Designing a nanobody against a universal stress protein

The target is a universal stress protein from a Candidatus Jordarchaeia archaeon. The site in question combines a helical surface, where hydrophobic and charged side chains mingle, with neighbouring loops that are largely nonpolar.

Target sequence: MVYEEKLIQKILVAIDGSMYSDKVARYGEEIAKHHNAEITLIHVVEPPKIILPMSGMETTLPMAEIELTEKLATEMEKKAKKLLNQYKKEMENKGINAKILIERGNVSETILTIAEEEGYDLIIVGCRGLGNIKRFILGSVSDKISKHANCSVLIVR

The binder is a nanobody of 122 residues, whose framework supports the loops CDR1, CDR2 and CDR3.

Starting sequence: QVQLQESGGGLVQPGGSLTLSCAASGYIFSFFSMGWFRQAPGKENEGVAAIGDDGSSTTYADSVKGRFTISRDNAKDTVYLRMNSLKPEDTAIYYCASLLLDDATFGGFLYWGQGTQVTVSS

Computed backbone of the complex, before any changes:
């Protein structure tokens, strides 16, 4: 029986909409091309906390905050779908069949759970995401993923 | 946690120029429209300029048209307000803000900066 050694068959590429997204996508594309691997582009929507400016207090009626948070999440999902479809189309023009996945929840926990449950061999993430730039420091998402993933992690600098 | 931090304010003589900057973090800047607002002493908050999420559309208050220019750099998560031909009535605290849920030009902003003072006097 001849077995085939394919170390990389399923790639999960985290696109967060930051300045690193293009480079992260390009690394995923190149690796998928070289290994003839399946590639999934993922974005996890974690709506930022809403602080209403008129009172100067963080006190809101629970229903109003839930409704605003839901509207925020829905709009972010719409924009994320547009973003991921642009990358998917560019990859398809190069003969790479990419899937997209949009989820809600904690970013690192969602990515880790999906990578394990769906059997991804490689997670590709940017070194930093949406926060302020501190050189030489990993962002919280990439740090947690590199520490807790059950598969290989490529951190794009 | 969303942070908007303005800079570039100061004291300037009438006819002078300033460029305000607003650095954004803690959210996906390129998903959001941005605006500049100002509050002069004893007056209500007023919208000054707004810019769409990709920078292709802009709106200005009549009082600043032709003198102020809003722009954004999504690679740096920054929005700018270039203010030329400044007048004493432009004296105000200028606030950077993010727009999400309402499609009105200056309504529905959810996230605000702390503001930067612009003073136009001799």
């Amino acid at each position: 029986m001849v077995y085939e050694e394919k170390l990389i068959q399923k790639i999960l590429v985290a696109i967060d909409g930051s300045m690193y997204s293009d480079k992260v996508a390009r690394y995923g594309e190149e690796i998928a091309k070289h290994h003839n691997a399946e590639i999934t582009l993922i974005h996890v929507v974690e709506p930022p906390k809403i602080i209403l400016p008129m009172s100067g207090m963080e006190t809101t009626l629970p229903m109003a905050e839930i409704e605003l948070t839901e509207k925020l999440a829905t709009e972010m999902e719409k924009k994320a779908k547009k973003l991921l479809n642009q990358y998917k189309k560019e990859m398809e023009n190069k003969g790479i069949n990419a899937k997209i996945l949009i989820e809600r929840g904690n970013v690192s926990e969602t990515i880790l759970t999906i990578a394990e449950e769906e059997g991804y061999d490689l997670i590709i993430v940017g070194c930093r995401g949406l926060g302020n730039i501190k050189r030489f420091i990993l962002g919280s998402v990439s740090d947690k993923i590199s520490k807790h993933a059950n598969c290989s992690v490529l951190i794009v600098r | 946690q969303v942070q908007l931090q303005e800079s570039g304010g100061g004291l300037v003589q009438p006819g002078g120029s300033l460029t305000l900057s607003c650095a954004a973090s803690g959210y996906i800047f390129s998903f959001f429209s941005m605006g500049w607002f100002r509050q002069a002493p004893g007056k209500e908050n007023e919208g000054v300029a707004a810019i769409g999420d990709d920078g292709s559309s802009t709106t200005y208050a009549d009082s600043v048209k032709g003198r102020f220019t809003i722009s954004r750099d999504n690679a740096k998560d920054t929005v700018y307000l270039r203010m030329n031909s400044l007048k004493p009535e432009d004296t105000a605290i200028y606030y950077c803000a993010s727009l999400l849920l309402d499609d009105a030009t200056f309504g529905g902003f959810l996230y605000w900066g702390q503001g930067t003072q612009v003073t136009v006097s001799s």

Every structure and outcome here comes from computation, not from measurement. Each trial alters the working design, meaning the best one so far, and is compared with it.

In the binder's CDR1, Phe31 rests against target Met76, Lys79 and Ala80, and its backbone hydrogen bonds to Lys79. How would you characterise the effect of Phe31 to Tyr? Predicted binding is greatly impaired. The variant has no reliable placement on the target, perhaps because the added hydroxyl is costly to bury among nonpolar groups.

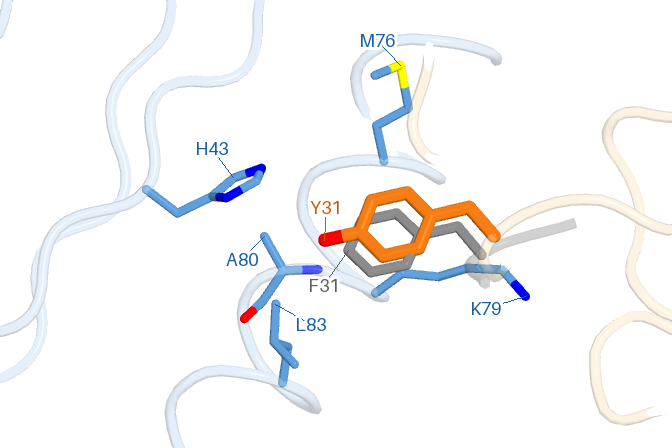
Binder Phe31 (gray) to Tyr (orange), with target His43, Met76, Lys79, Ala80 and Leu83 in blue. Dashes in these pictures mark polar contacts in a single prediction; the text follows the consensus of the predictions, so the two can differ.

Binder Tyr111, in CDR3, lies against target Pro48 and hydrogen bonds to its backbone. Does Tyr111 to Gln outperform the working design? No, it is predicted to fall far short, and its position becomes uncertain. Glutamine can form hydrogen bonds, but probably cannot replace a flat ring against proline.

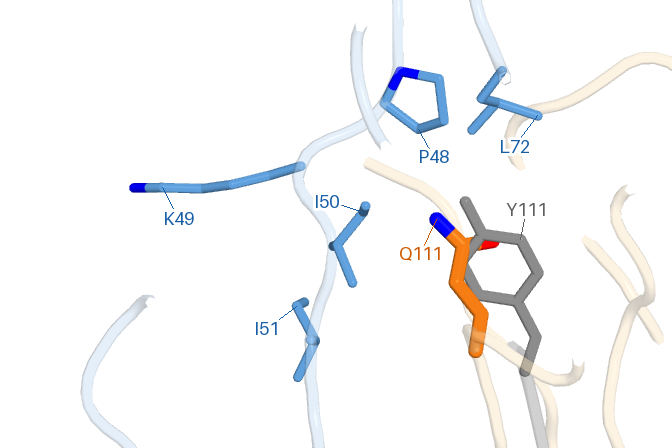
Tyr111 to Gln, near target Pro48, Lys49, Ile50 and Ile51.

Binder Tyr27, in CDR1, only grazes target Pro48 and Leu130, while Tyr111 holds Pro48. Briefly, what do Tyr27 to Arg and Tyr111 to His together do to predicted binding? They impair it severely. No dependable arrangement emerges. Both mutations put more polar groups near a nonpolar loop, and either could be responsible.

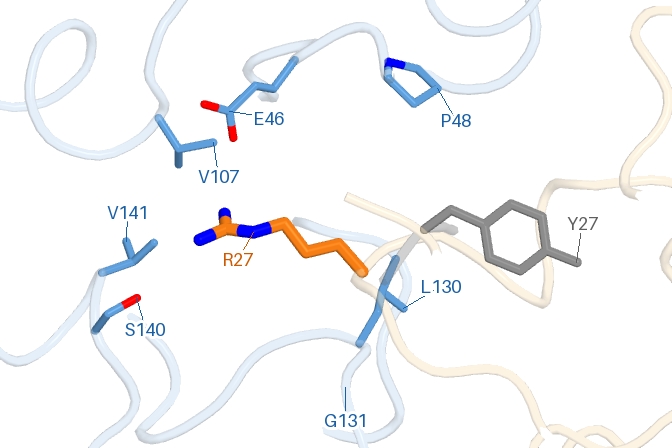
Tyr27 to Arg, with target Glu46, Pro48, Leu130 and Gly131.

Binder Gly26, in CDR1, shares a backbone hydrogen bond with target Leu130. Is binding expected to be tighter or looser with Gly26 to Ala plus Tyr111 to His, at the contact with target Pro48? Much looser, with the complex left unresolved. The histidine is suspect because it recurs from the previous trial, but it is not tested alone.

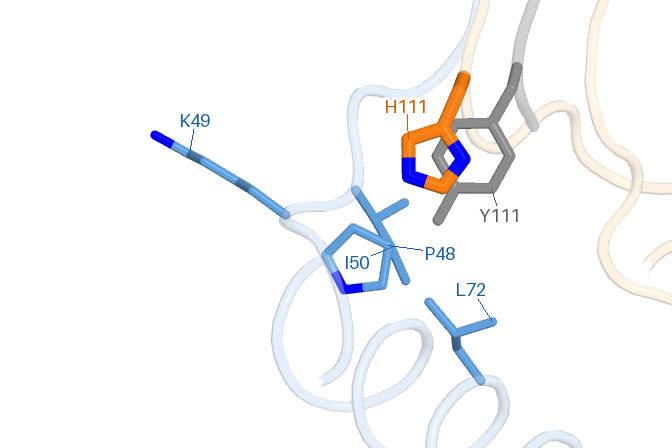
Tyr111 to His, beside target Pro48, Lys49, Ile50 and Leu72.

What is the outcome of binder Phe31 to Lys, which replaces the ring lying against target Met76, Lys79 and Ala80? Predicted binding is much weaker. The new contacts are uncertain, but a positive charge beside target Lys79 is plausibly unwelcome. Together with the tyrosine result, this suggests a preference for a nonpolar side chain.

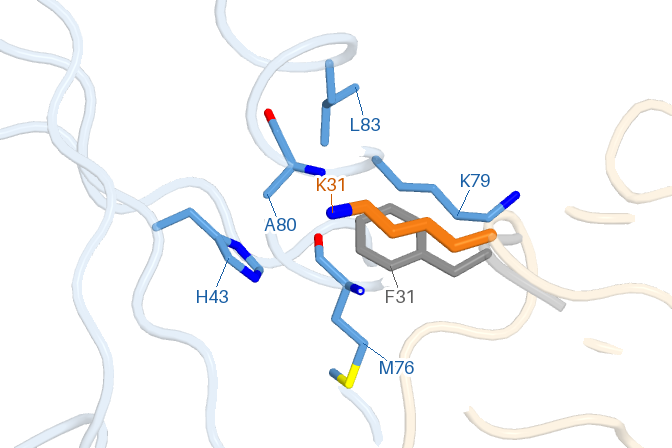
Phe31 to Lys, overlaid on the earlier design's pose, with target Met76, Lys79 and Ala80.

Binder Phe32, in CDR1, touches target Leu72, while Leu100, in CDR3, has no lasting target contact. Does Phe32 to Tyr with Leu100 to Phe beat the working design? No, it is predicted to do far worse, and it finds no clear placement. A hydroxyl beside leucine may be unfavorable, or the bulkier residue may disturb CDR3.

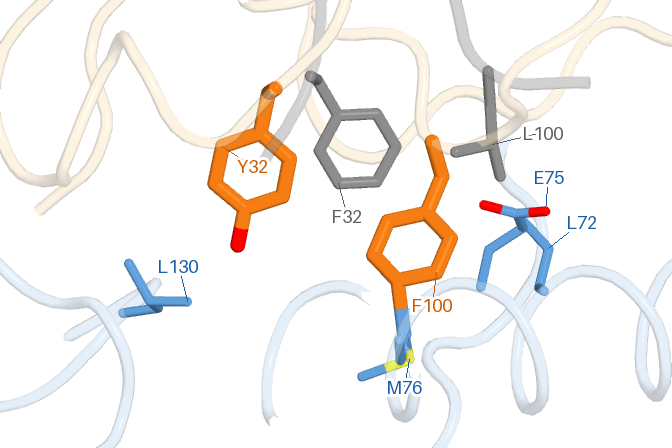
Phe32 to Tyr and Leu100 to Phe, with target Leu72, Glu75, Met76 and Leu130.

Binder Ile28, in CDR1, nestles against target Gly17 and Leu130, and Tyr111 hydrogen bonds to target Pro48. In short, how do Ile28 to Tyr and Tyr111 to Phe together affect modelled binding? They weaken it sharply. The geometry is unreliable, leaving crowding at position 28 and loss of the hydroxyl at 111 as possible causes.

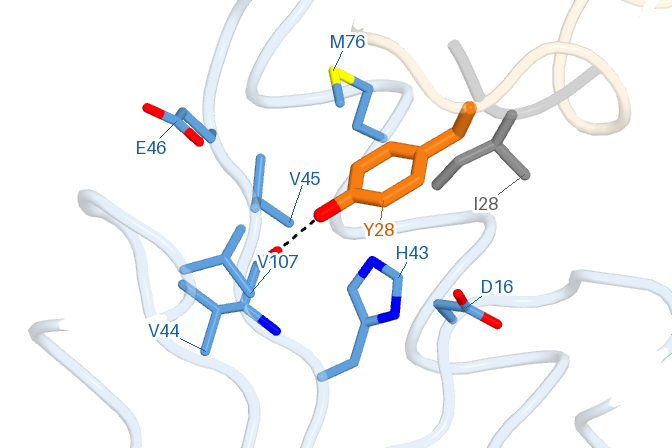
Ile28 to Tyr, near target Asp16, His43, Val45 and Met76.

Would you expect a tighter or looser hold from binder Gly26 to Phe, at the backbone link to target Leu130? Looser, according to the prediction. No trustworthy structure results. Glycine permits backbone shapes that other residues resist, and this loop may rely on that freedom.

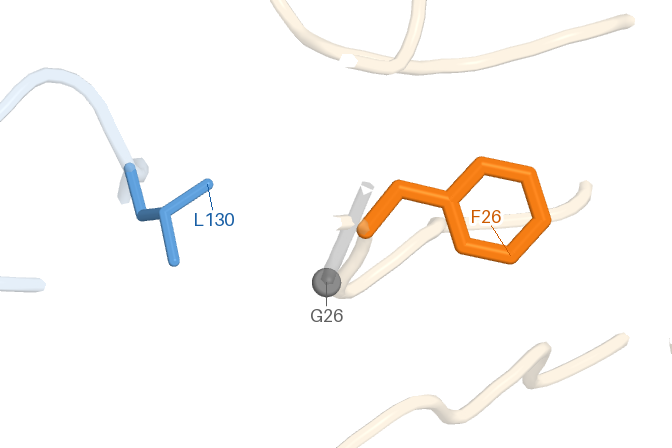
Gly26 to Phe, beside target Leu130.

Binder Ser30, in CDR1, lightly brushes target Gly17. How would you describe the effect of Ser30 to Tyr? Predicted binding is impaired. The binder's position is left in doubt, possibly because a large ring fits poorly so close to the target's backbone.

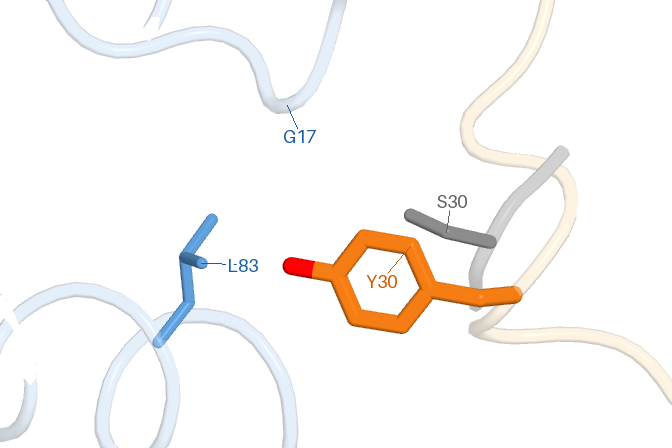
Ser30 to Tyr, with target Gly17 and Leu83.

Binder Leu110, in CDR3, makes only a glancing contact with target Ile51, as Ser30 does with target Gly17. Does Ser30 to Asp with Leu110 to Phe surpass the working design? No, its computed binding is far poorer. Without a settled arrangement, the effects of added charge and added bulk are unclear, and either might be at fault.

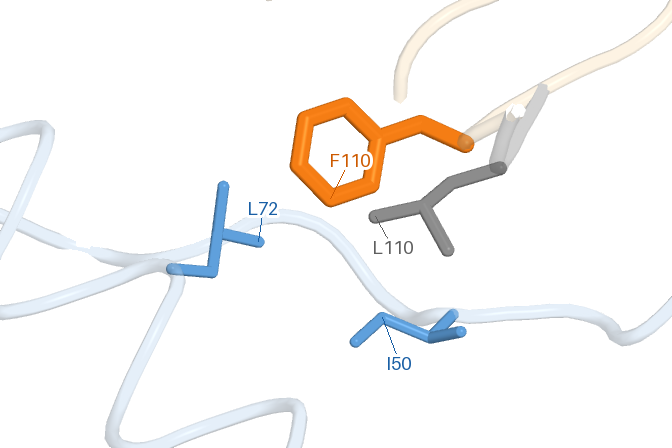
Leu110 to Phe, overlaid on the earlier design's pose, with target Ile50 and Leu72.

Binder Asp53, in CDR2, forms a salt bridge with target Lys79, while Ile28 meets target Gly17 and Leu130. Briefly, what do Ile28 to Leu and Asp53 to Leu do together? They greatly reduce predicted binding, and no convincing complex forms. Leucine cannot make the salt bridge, a likely cost, although the altered branching at position 28 could also matter.

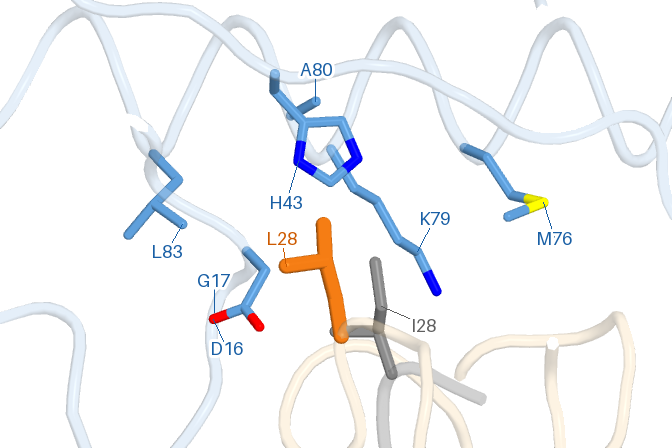
Ile28 to Leu, with target Asp16, Gly17, His43 and Met76.

Binder Tyr27 skims target Pro48 and Leu130, and Phe31 sits against target Met76, Lys79 and Ala80. Does Tyr27 to Asp with Phe31 to Trp tighten or loosen predicted binding? It loosens it greatly. The contacts cannot be read reliably. Tryptophan may be too large, or aspartate may unsettle CDR1.

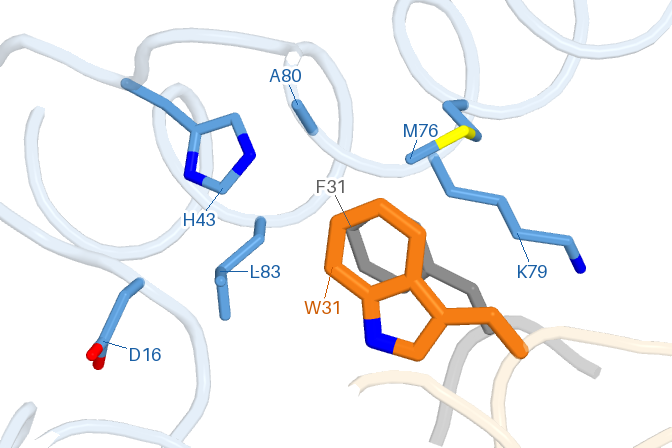
Phe31 to Trp, among target His43, Met76, Lys79, Ala80 and Leu83.

What follows from binder Gly26 to Leu, where the backbone hydrogen bonds to target Leu130? Modelled binding is severely impaired, with no well-defined placement. This again fits a need for glycine's flexibility. Size alone seems insufficient as an explanation, since the larger phenylalanine costs less.

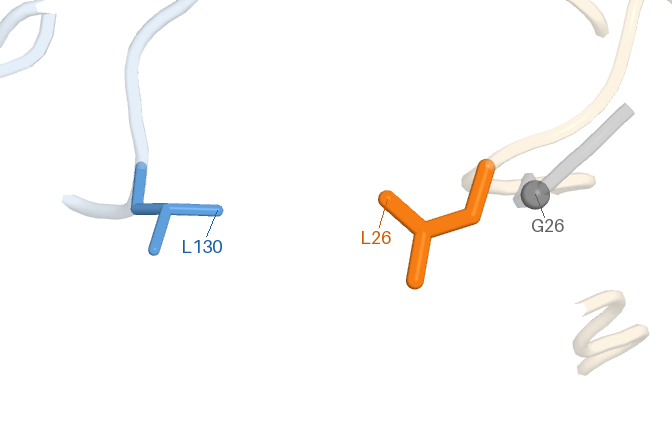
Gly26 to Leu, beside target Leu130.

Binder Ser56, in CDR2, makes no consistent contact with the target. Does Ser56 to Asp outperform the working design, which is still the starting sequence? Yes, it is predicted to do far better, and the mutation is carried forward. Asp56 has no consistent contact either, but the binder shifts. Its Ser30 gains a hydrogen bond to the backbone of target Gly17, and its Phe31 reaches target His43 and Leu83, while its Gly26 loses the bond to target Leu130. Longer-range attraction to the target's lysines might contribute, but direct contacts at position 56 do not explain the gain.

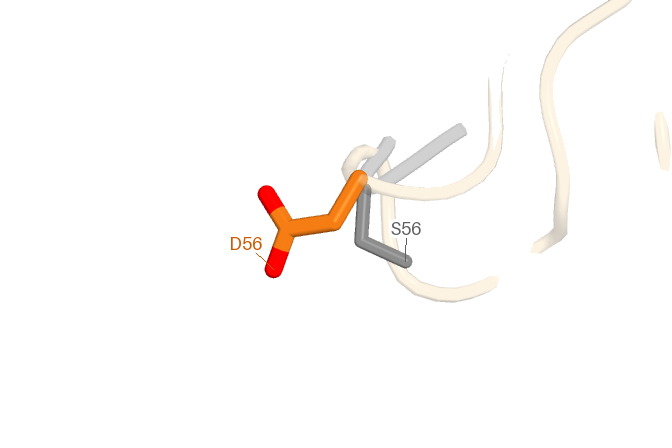
Ser56 to Asp, with no target residue close enough to be drawn.

Binder Leu110 now leans on target Leu68, while Leu100 still lacks a stable target contact. In short, what do Leu100 to Tyr and Leu110 to Val do to predicted binding? They improve it, and both join the working design. Val110 keeps the Leu68 contact, and Tyr100 finds no regular partner. Binder Val2, in the framework, gains a backbone hydrogen bond with target Lys49, and binder Tyr111 settles against target Ile50. CDR3 may sit more snugly, though neither mutation can be credited alone.

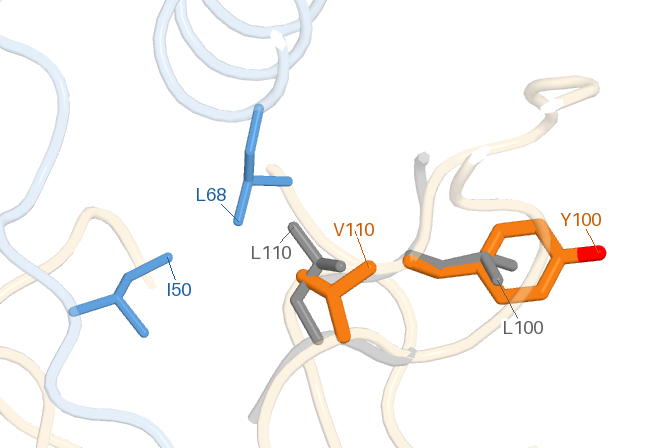
Leu100 to Tyr and Leu110 to Val, with target Ile50 and Leu68.

Binder Leu101, in CDR3, fits against target Lys71, Leu72 and Glu75. Is Leu101 to Phe expected to bind more tightly or more loosely than the working design? Far more loosely, so leucine stays. The ring retains Leu72 and Glu75 but loses Lys71, and binder Phe32 parts from target Met76. The larger, flatter side chain probably disrupts the fit along the helix.

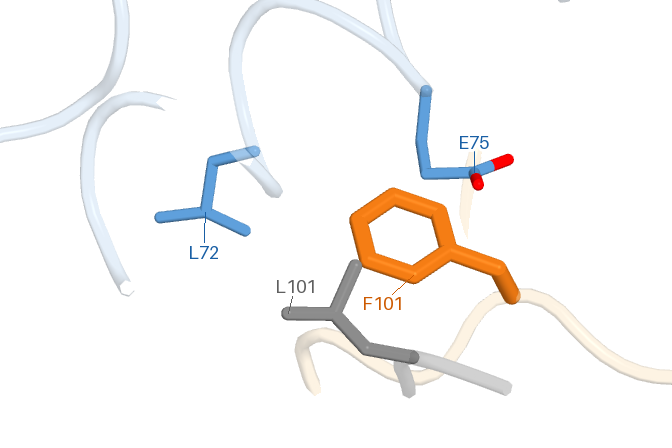
Leu101 to Phe, with the old binder overlaid on the new pose, beside target Leu72 and Glu75.

Binder Phe106, in CDR3, covers target Glu67 and Leu68. How would you characterise Phe106 to Asp? Predicted binding is greatly impaired, and the mutation is dropped. The complex becomes uncertain, plausibly because aspartate removes a hydrophobic surface and brings negative charge near Glu67.

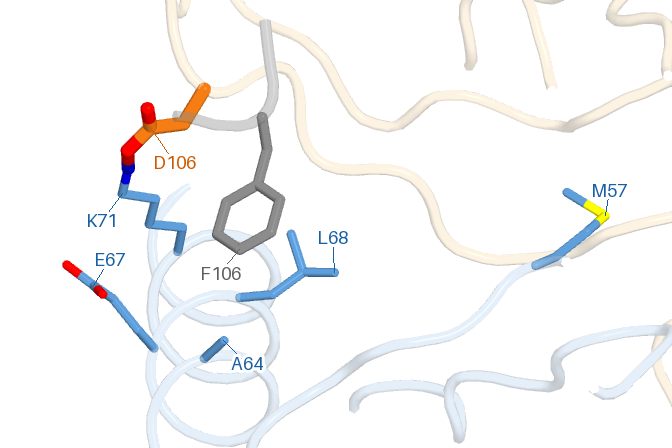
Phe106 to Asp, with target Ala64, Glu67, Leu68 and Lys71.

The best design overall carries Ser56 to Asp, Leu100 to Tyr and Leu110 to Val. Its predicted binding is far better than that of the starting design, and its interface is modelled with moderate confidence.

Final sequence: QVQLQESGGGLVQPGGSLTLSCAASGYIFSFFSMGWFRQAPGKENEGVAAIGDDGDSTTYADSVKGRFTISRDNAKDTVYLRMNSLKPEDTAIYYCASLYLDDATFGGFVYWGQGTQVTVSS

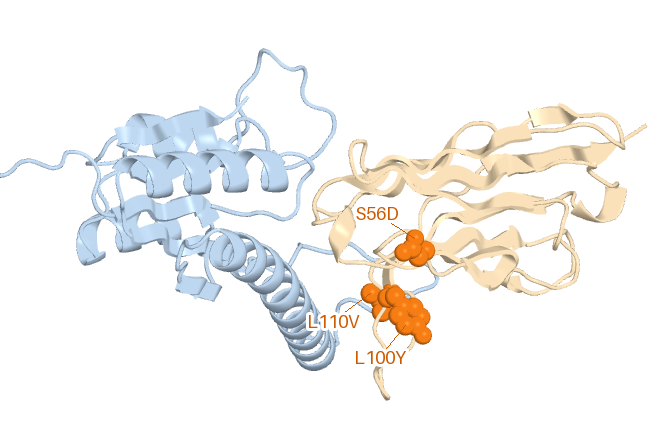
The whole final complex, with the target pale blue, the binder pale orange, and binder Asp56, Tyr100 and Val110 as orange spheres.

Against this target, the predictions favor hydrophobic side chains of well-matched size along the helix: binder Phe31 at target Met76 and Ala80, binder Phe32 and Leu101 at target Leu72, and binder Phe106 and Val110 at target Leu68. Single mutations support the choices at 31, 101 and 106. Acidic residues complement this surface, with binder Asp53 pairing with target Lys79 and binder Asp103 with target Lys71. Binder Asp56 is strongly favored despite lacking a steady contact, and Tyr100 is favored in combination with Val110.

At the target's loops, the favored model places binder Val2 and Tyr27 against Pro48, the ring of binder Tyr111 against Ile50, and binder Ile28 and the small, polar Ser30 beside Gly17. The predictions argue against added polarity at binder position 31, aromatic bulk at 30 or 101, an acid at 106 and glutamine at 111. At least in the starting arrangement, they also favor leaving position 26 as glycine.